The target was the hydrogenase maturation factor HypA from Planctomycetota.

Target sequence: MHETSLVRSLVRQVDQIATDHDANADAVQDITIEIGPLSGVEPELVRMAYDQLCYQEPRPPATLTIELSSLQVRCLDCESDTELQDFMFRCGQCHSGRVRVISGDEFRLLSITFEEGATLA

Starting nanobody, numbered sequentially along the chain: QVQLQESGGGLVQPGGSLRLSCAASGFTFSGDIMSWVRQAPGEGREWVSYITPSGSLTYYADSVKGRFTIARDNVKNTLYLLMDSLKSDDTAVYYCARSSFAIVPKGGEPPKRVWGQGTQVTVSS

Predicted complex (target, then binder):
Amino acid sequence: MHETSLVRSLVRQVDQIATDHDANADAVQDITIEIGPLSGVEPELVRMAYDQLCYQEPRPPATLTIELSSLQVRCLDCESDTELQDFMFRCGQCHSGRVRVISGDEFRLLSITFEEGATLA
Amino acid sequence: QVQLQESGGGLVQPGGSLRLSCAASGFTFSGDIMSWVRQAPGEGREWVSYITPSGSLTYYADSVKGRFTIARDNVKNTLYLLMDSLKSDDTAVYYCARSSFAIVPKGGEPPKRVWGQGTQVTVSS
């Protein structure tokens, strides 16, 4: 499944970041990723792939949060930004078809949160 | 609101046994991976064990394998940790924790992680 390969790559990226901070993956508490409507990635399939991958690892899974980005374009004629509710690529102000996508194609890691040690409950 | 309440800790001698419980409310308990985490004095938190939503698969840290057993009761919304052959190194405050999943609009607030007060386990002769 397309999402399975993406999640595997994501987990490896998270593990590398943890190693770079002298921590192992057990110290990761929260993972936040961004998925846009043009990414070709289905959020529910990402959840399913994440669950499947976590059941293969001898560690508790970090909490996964998916932020849904919106499809936004910038008009090349009037420089207005428009949030599109559909795939009608036109400026909401001047109705020009000359627009550039400025968000909505993302599949990326936004942040991870680590256990910080001595500030504990 | 999510609430987790640990109980069952106490003072035991090495080689002794304890059963910890965690009462959960405010979320769909049967849908989440649940885990036990412990913290010894002056140390960071260390994961101990986790269990899948159905209870079909369990996992343990190497330091507790063969001595500890995690279980869940999805009817009572309760997580358990059965601890046998306890050692002084097991002395810690034990917390239960959930692993969750959320889909939020950009700018929305992700679920906040909640910790209970924990339950103290002390192993000394």

All structures and effects on binding described here came from computational prediction, and none was measured in the laboratory.

The first step, S99→D in the binder's CDR3 loop, reduced predicted binding. The serine had rested against target P61 and hydrogen-bonded to its backbone. The variant could not be placed reliably on the target, but a plausible explanation is that a charged aspartate cannot donate a hydrogen bond to a backbone carbonyl as serine can. The starting design remained the parent sequence, the one on which the next mutation was made.

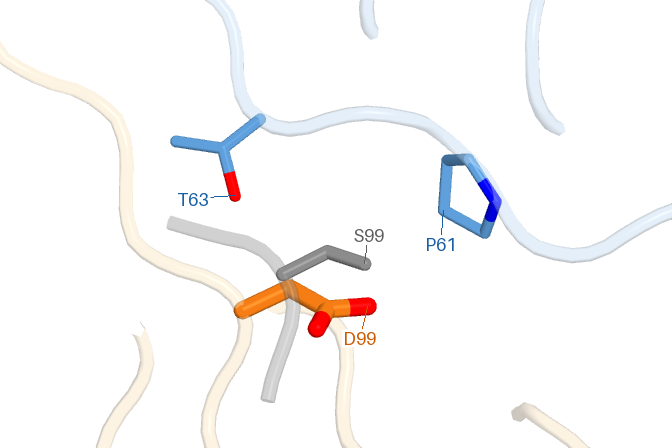
S99→D beside target P61 and T63, with the old side chain in gray, the new one in orange and target residues in blue. Throughout, dashed lines are the polar contacts of just the one model drawn; the discussion ignores those that don't recur across predictions.

F101→L, also in CDR3, gave a poorer predicted binder. The phenylalanine had touched both R47 on a target helix and L64 and I66 on a target strand. Leucine's contacts were uncertain. It is hydrophobic too, but may have been too small to span that space.

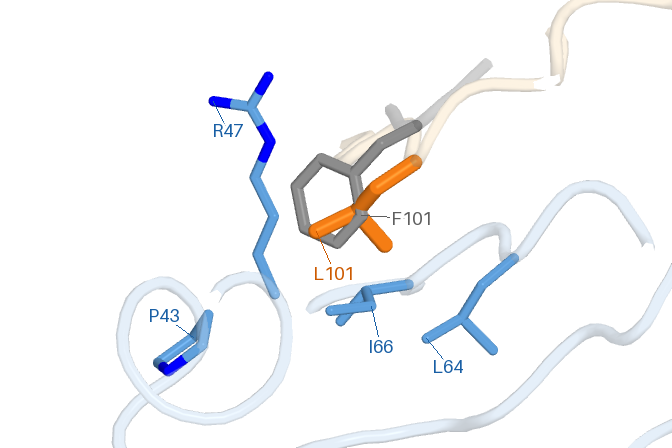
F101→L among target P43, R47, L64 and I66.

Making Y50→R in CDR2 together with I103→M in CDR3 brought a predicted loss. Binder Y50 had hydrogen-bonded to the backbone of target C54, E57 and R59 while lying against the R59–P61 loop, and binder I103 had met target I66 and L68. Losing the tyrosine's ring and hydroxyl could explain the result, but with paired mutations and no dependable model, neither could be singled out.

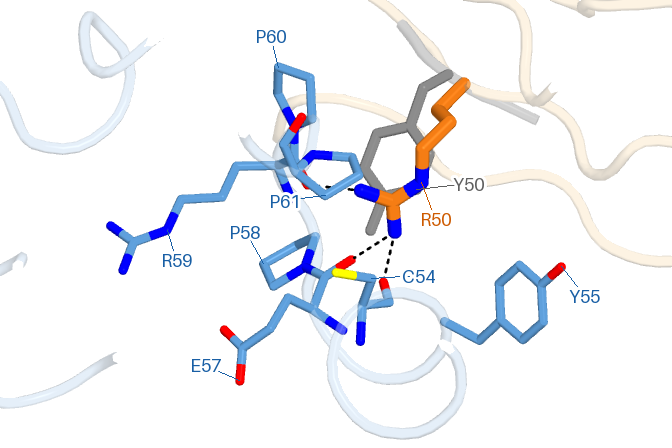
Y50→R with target C54, Y55 and the stretch from E57 to P61.

The CDR3 pair A102→V and I103→E was predicted to destabilize the complex severely. Binder A102 had formed backbone hydrogen bonds with target L64 and I66, as neighboring strands do in a β-sheet. The new arrangement was unresolved. Valine may have crowded the pairing, or glutamate may have put a charge against hydrophobic target I66 and L68.

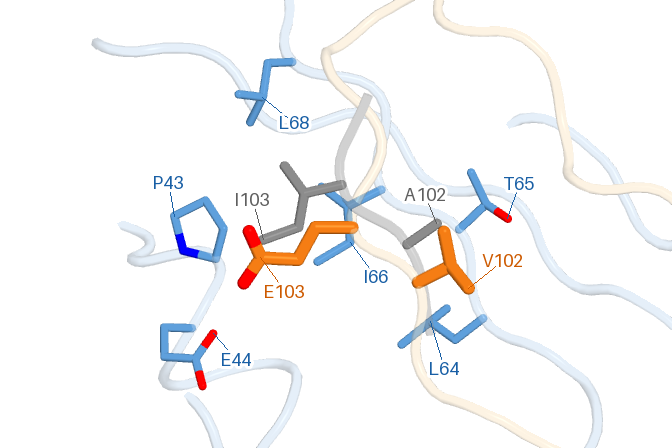
A102→V and I103→E laid onto the parent's pose, near target P43, E44, L64, I66 and L68.

With A102→W and K106→Y, predicted binding was much weaker. Binder K106 had made a salt bridge to target E34 and a backbone hydrogen bond with L68, although it also sat near the like charge of target R108. No trustworthy pose emerged. Tyrosine cannot keep a salt bridge, and tryptophan might have obstructed the strand pairing, but their effects could not be separated.

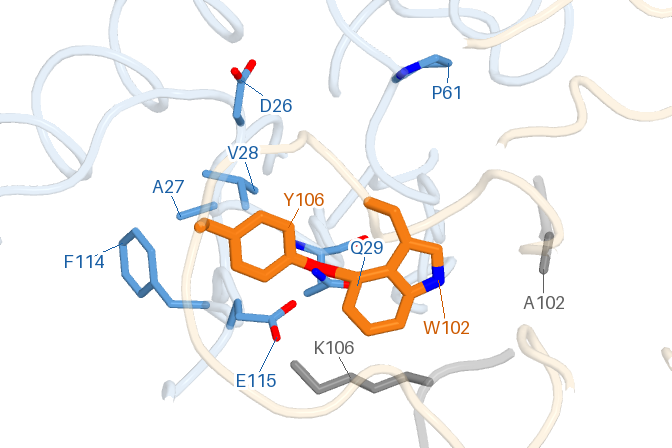
A102→W and K106→Y laid onto the parent's pose, with target D26–Q29, P61, F114 and E115.

Y59→I in CDR2 reduced predicted binding. The tyrosine side chain had hydrogen-bonded to the backbone of target Y55. Isoleucine is shorter and has no hydroxyl, so the loss of that bond is a reasonable explanation, although the variant's placement was uncertain.

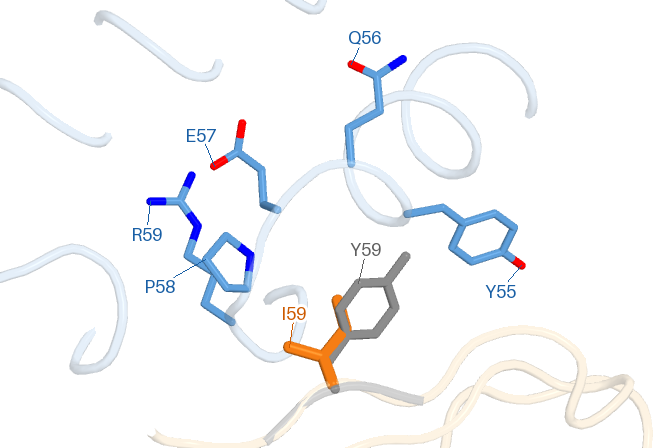
Y59→I laid onto the parent's pose, beside target Y55 through R59.

P111→A in CDR3 improved predicted binding. Proline had only grazed target T65, whereas alanine hydrogen-bonded to it through its backbone. Replacing proline frees a backbone NH and loosens the chain, and either could have allowed this bond. Elsewhere, binder I103 gained contact with target P43 and E44, binder R113 exchanged a hydrogen bond to the backbone of target Q29 for one from its own backbone to D30, and binder R45 lost its bond to target E115. This variant became the parent sequence.

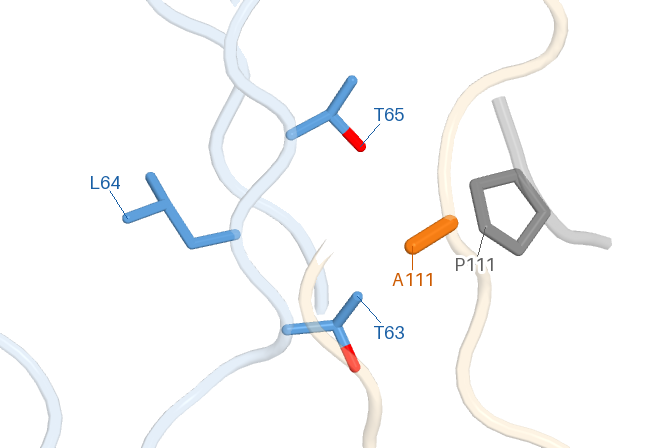
P111→A next to target T63, L64 and T65.

The next step combined S100→G with I103→F and produced a predicted gain. Glycine kept serine's backbone hydrogen bonds to target T63 and L64. Phenylalanine touched the same target residues as isoleucine (P43, E44, I66 and L68), perhaps filling the space between helix and strand more fully. Binder G31 gained a backbone hydrogen bond to target R47, and binder W47 and Y59 gained contact with target P61 and P58, respectively, while binder K106 lost its backbone bond with target L68. Neither mutation was tested alone, and both were carried forward.

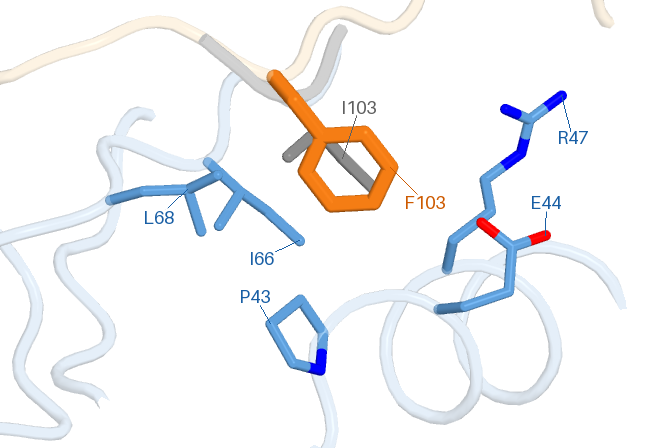
I103→F among target P43, E44, R47, I66 and L68.

V104→Q in CDR3 caused a large predicted loss. Valine had lain against target T65 and E67 while its backbone paired with I66 and L68. Glutamine could not be positioned with confidence. Its long, polar side chain probably supported this pairing less well than compact valine, which favors a strand conformation.

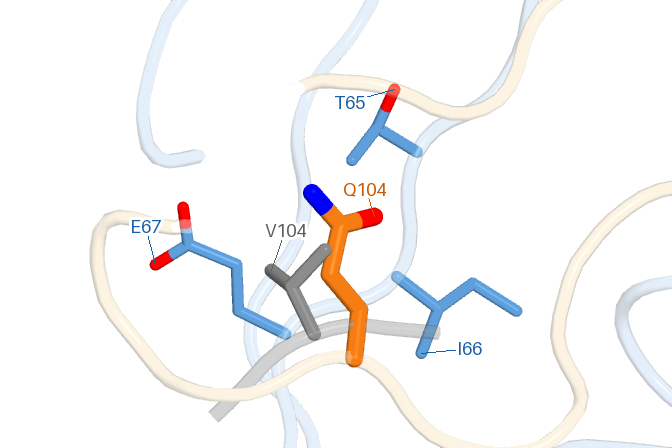
V104→Q alongside target T65, I66 and E67.

Y50→D with F101→E made a far poorer predicted binder. In the parent sequence, these aromatic residues had covered separate target patches, the first at R59 and P61 and the second at R47, L64 and I66. Acids might seem suited to the nearby arginines, but no convincing complex was modelled. Any charge attraction presumably failed to make up for the lost ring contacts.

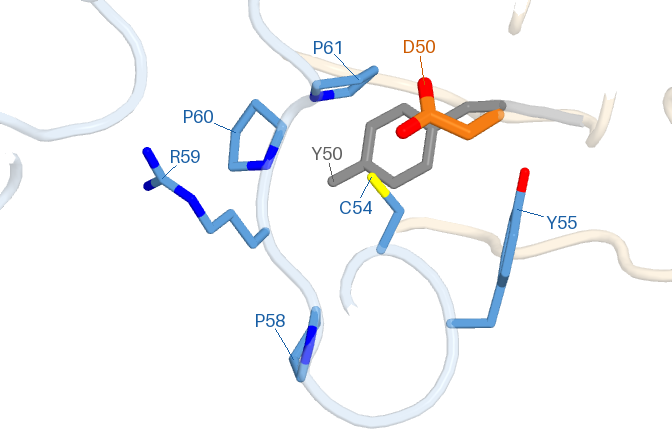
Y50→D laid onto the parent's pose, with target C54, Y55 and P58–P61.

Predicted binding was sharply reduced by I33→M in CDR1. Isoleucine had leaned on target P61, and methionine's position was left in doubt. A branched side chain may have fitted there better than a long, flexible one, though that modest contact does not explain the size of the loss.

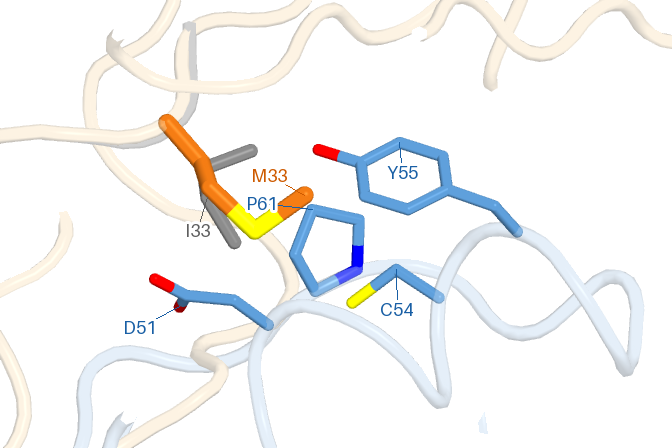
I33→M laid onto the parent's pose, near target D51, C54, Y55 and P61.

G31→E, also in CDR1, was predicted to destabilize the complex. Glycine's backbone had hydrogen-bonded to target R47, whereas glutamate hardly reached that arginine and formed no salt bridge. Binder W47 also lost contact with target P61, and binder K106 lost its salt bridge to target E34. Adding a side chain may have shifted how the nanobody sat.

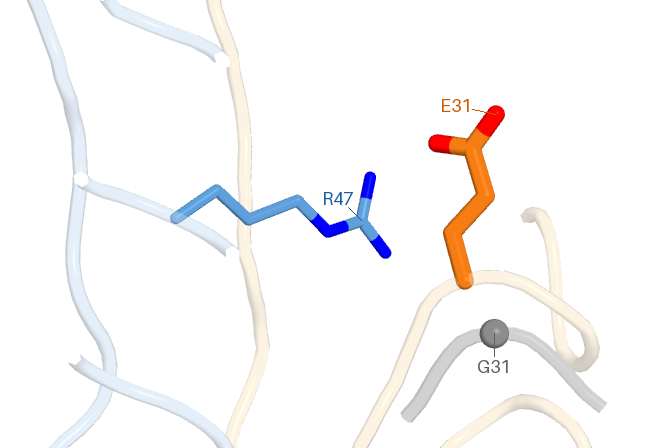
G31→E beside target R47.

V104→R left predicted binding much weaker. Arginine could in principle have paired with target E67, but the prediction gave no reliable geometry. As with glutamine, a long, flexible side chain seemed a poor substitute for valine's close fit against target T65 and E67.

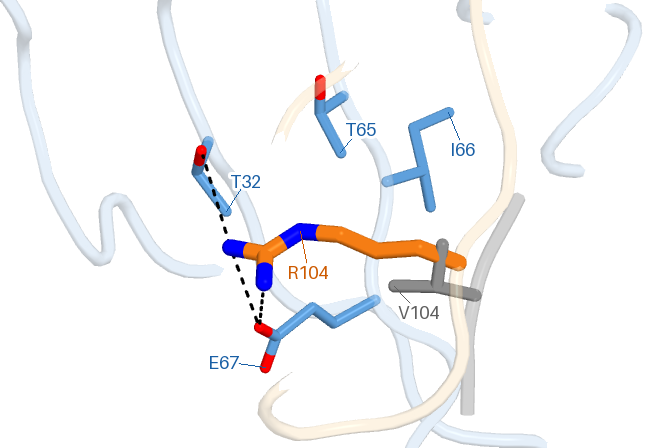
V104→R with target T32, T65, I66 and E67.

G100→Y brought a large predicted loss. Glycine had bonded to target T63 and L64 through its backbone, as serine had before it. Tyrosine's contacts could not be established, but the pattern suggests that this close approach between the chains left room only for a small residue.

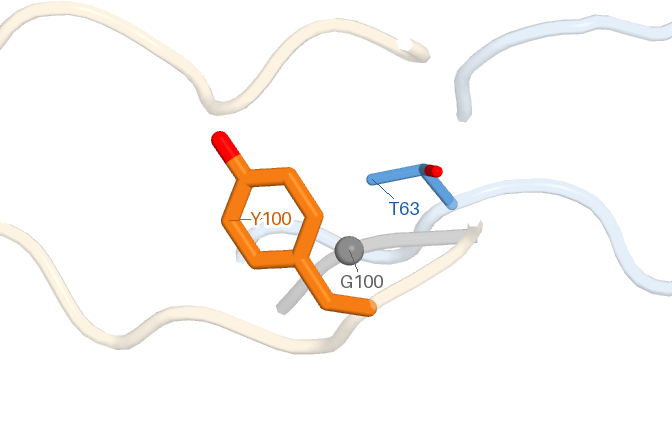
G100→Y next to target T63.

Combining S35→R in CDR1 with V104→I greatly reduced predicted binding. Binder S35 had only brushed target P61, while V104 had sat within the strand pairing. Arginine may have been too bulky, or even isoleucine's extra carbon may have disturbed the fit at target T65 and E67. Without a credible pose or separate tests, the cause stayed open.

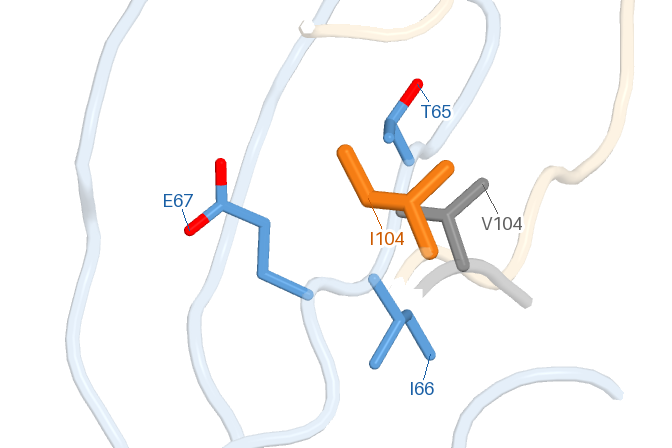
V104→I alongside target T65, I66 and E67.

V104→T yielded a much poorer predicted binder. Threonine has nearly valine's shape, with a hydroxyl in place of one methyl group, yet the variant had no well-defined placement. Shape alone therefore seemed insufficient, and the contact with target T65 and E67 probably needed a side chain that was nonpolar as well as compact.

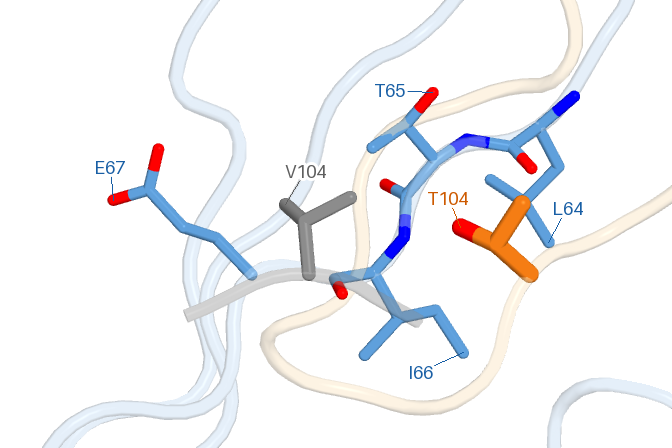
V104→T laid onto the parent's pose, along target L64 through E67.

T52→S in CDR2 was predicted to stabilize the complex. Like threonine, serine rested against target Y55 and hydrogen-bonded to it through its backbone. Neighboring binder I51 gained its own backbone bond to Y55, and binder R113 gained a salt bridge with target E115. Removing a methyl group may have let CDR2 settle around the tyrosine, though the contacts at position 52 did not themselves explain the gain. The mutation was kept.

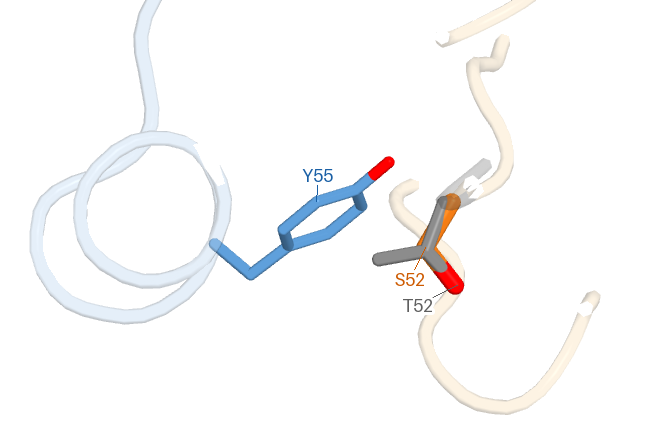
T52→S beside target Y55.

The best design overall carried T52→S, S100→G, I103→F and P111→A. It was a far better predicted binder than the start, and its interface was modelled with confidence.

Final sequence: QVQLQESGGGLVQPGGSLRLSCAASGFTFSGDIMSWVRQAPGEGREWVSYISPSGSLTYYADSVKGRFTIARDNVKNTLYLLMDSLKSDDTAVYYCARSGFAFVPKGGEPAKRVWGQGTQVTVSS

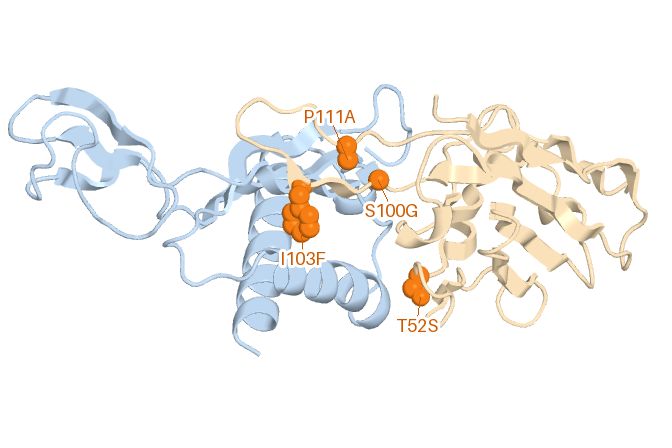
The whole final complex, with the target in pale blue, the binder in pale orange and the side chains that differ from the start as orange spheres.

Against this target, the predictions favored a CDR3 that paired with the L64–L68 strand through the backbones of binder G100, A102 and V104. They pointed to small residues at 100 and, less certainly, 102, and to valine at 104. Between these, binder F101 and F103 laid aromatic rings across the target strand and the helix bearing P43, E44 and R47. Alanine was preferred to proline at binder position 111, where the backbone bonded to target T65.

The other main patch lay around target Y55 and P61. There the favored binder offered a branched hydrophobic residue at 33, tyrosines at 50 and 59, and serines at 52 and 99, with framework W47 against the target's P60 and P61. The predictions argued against bulk at binder position 100, a smaller side chain at 101, polar or long ones at 104, methionine at 33 and isoleucine at 59. They also disfavored acids at binder positions 31 and 99, and no variant that introduced a charged residue improved predicted binding, even where the target had an opposite charge nearby.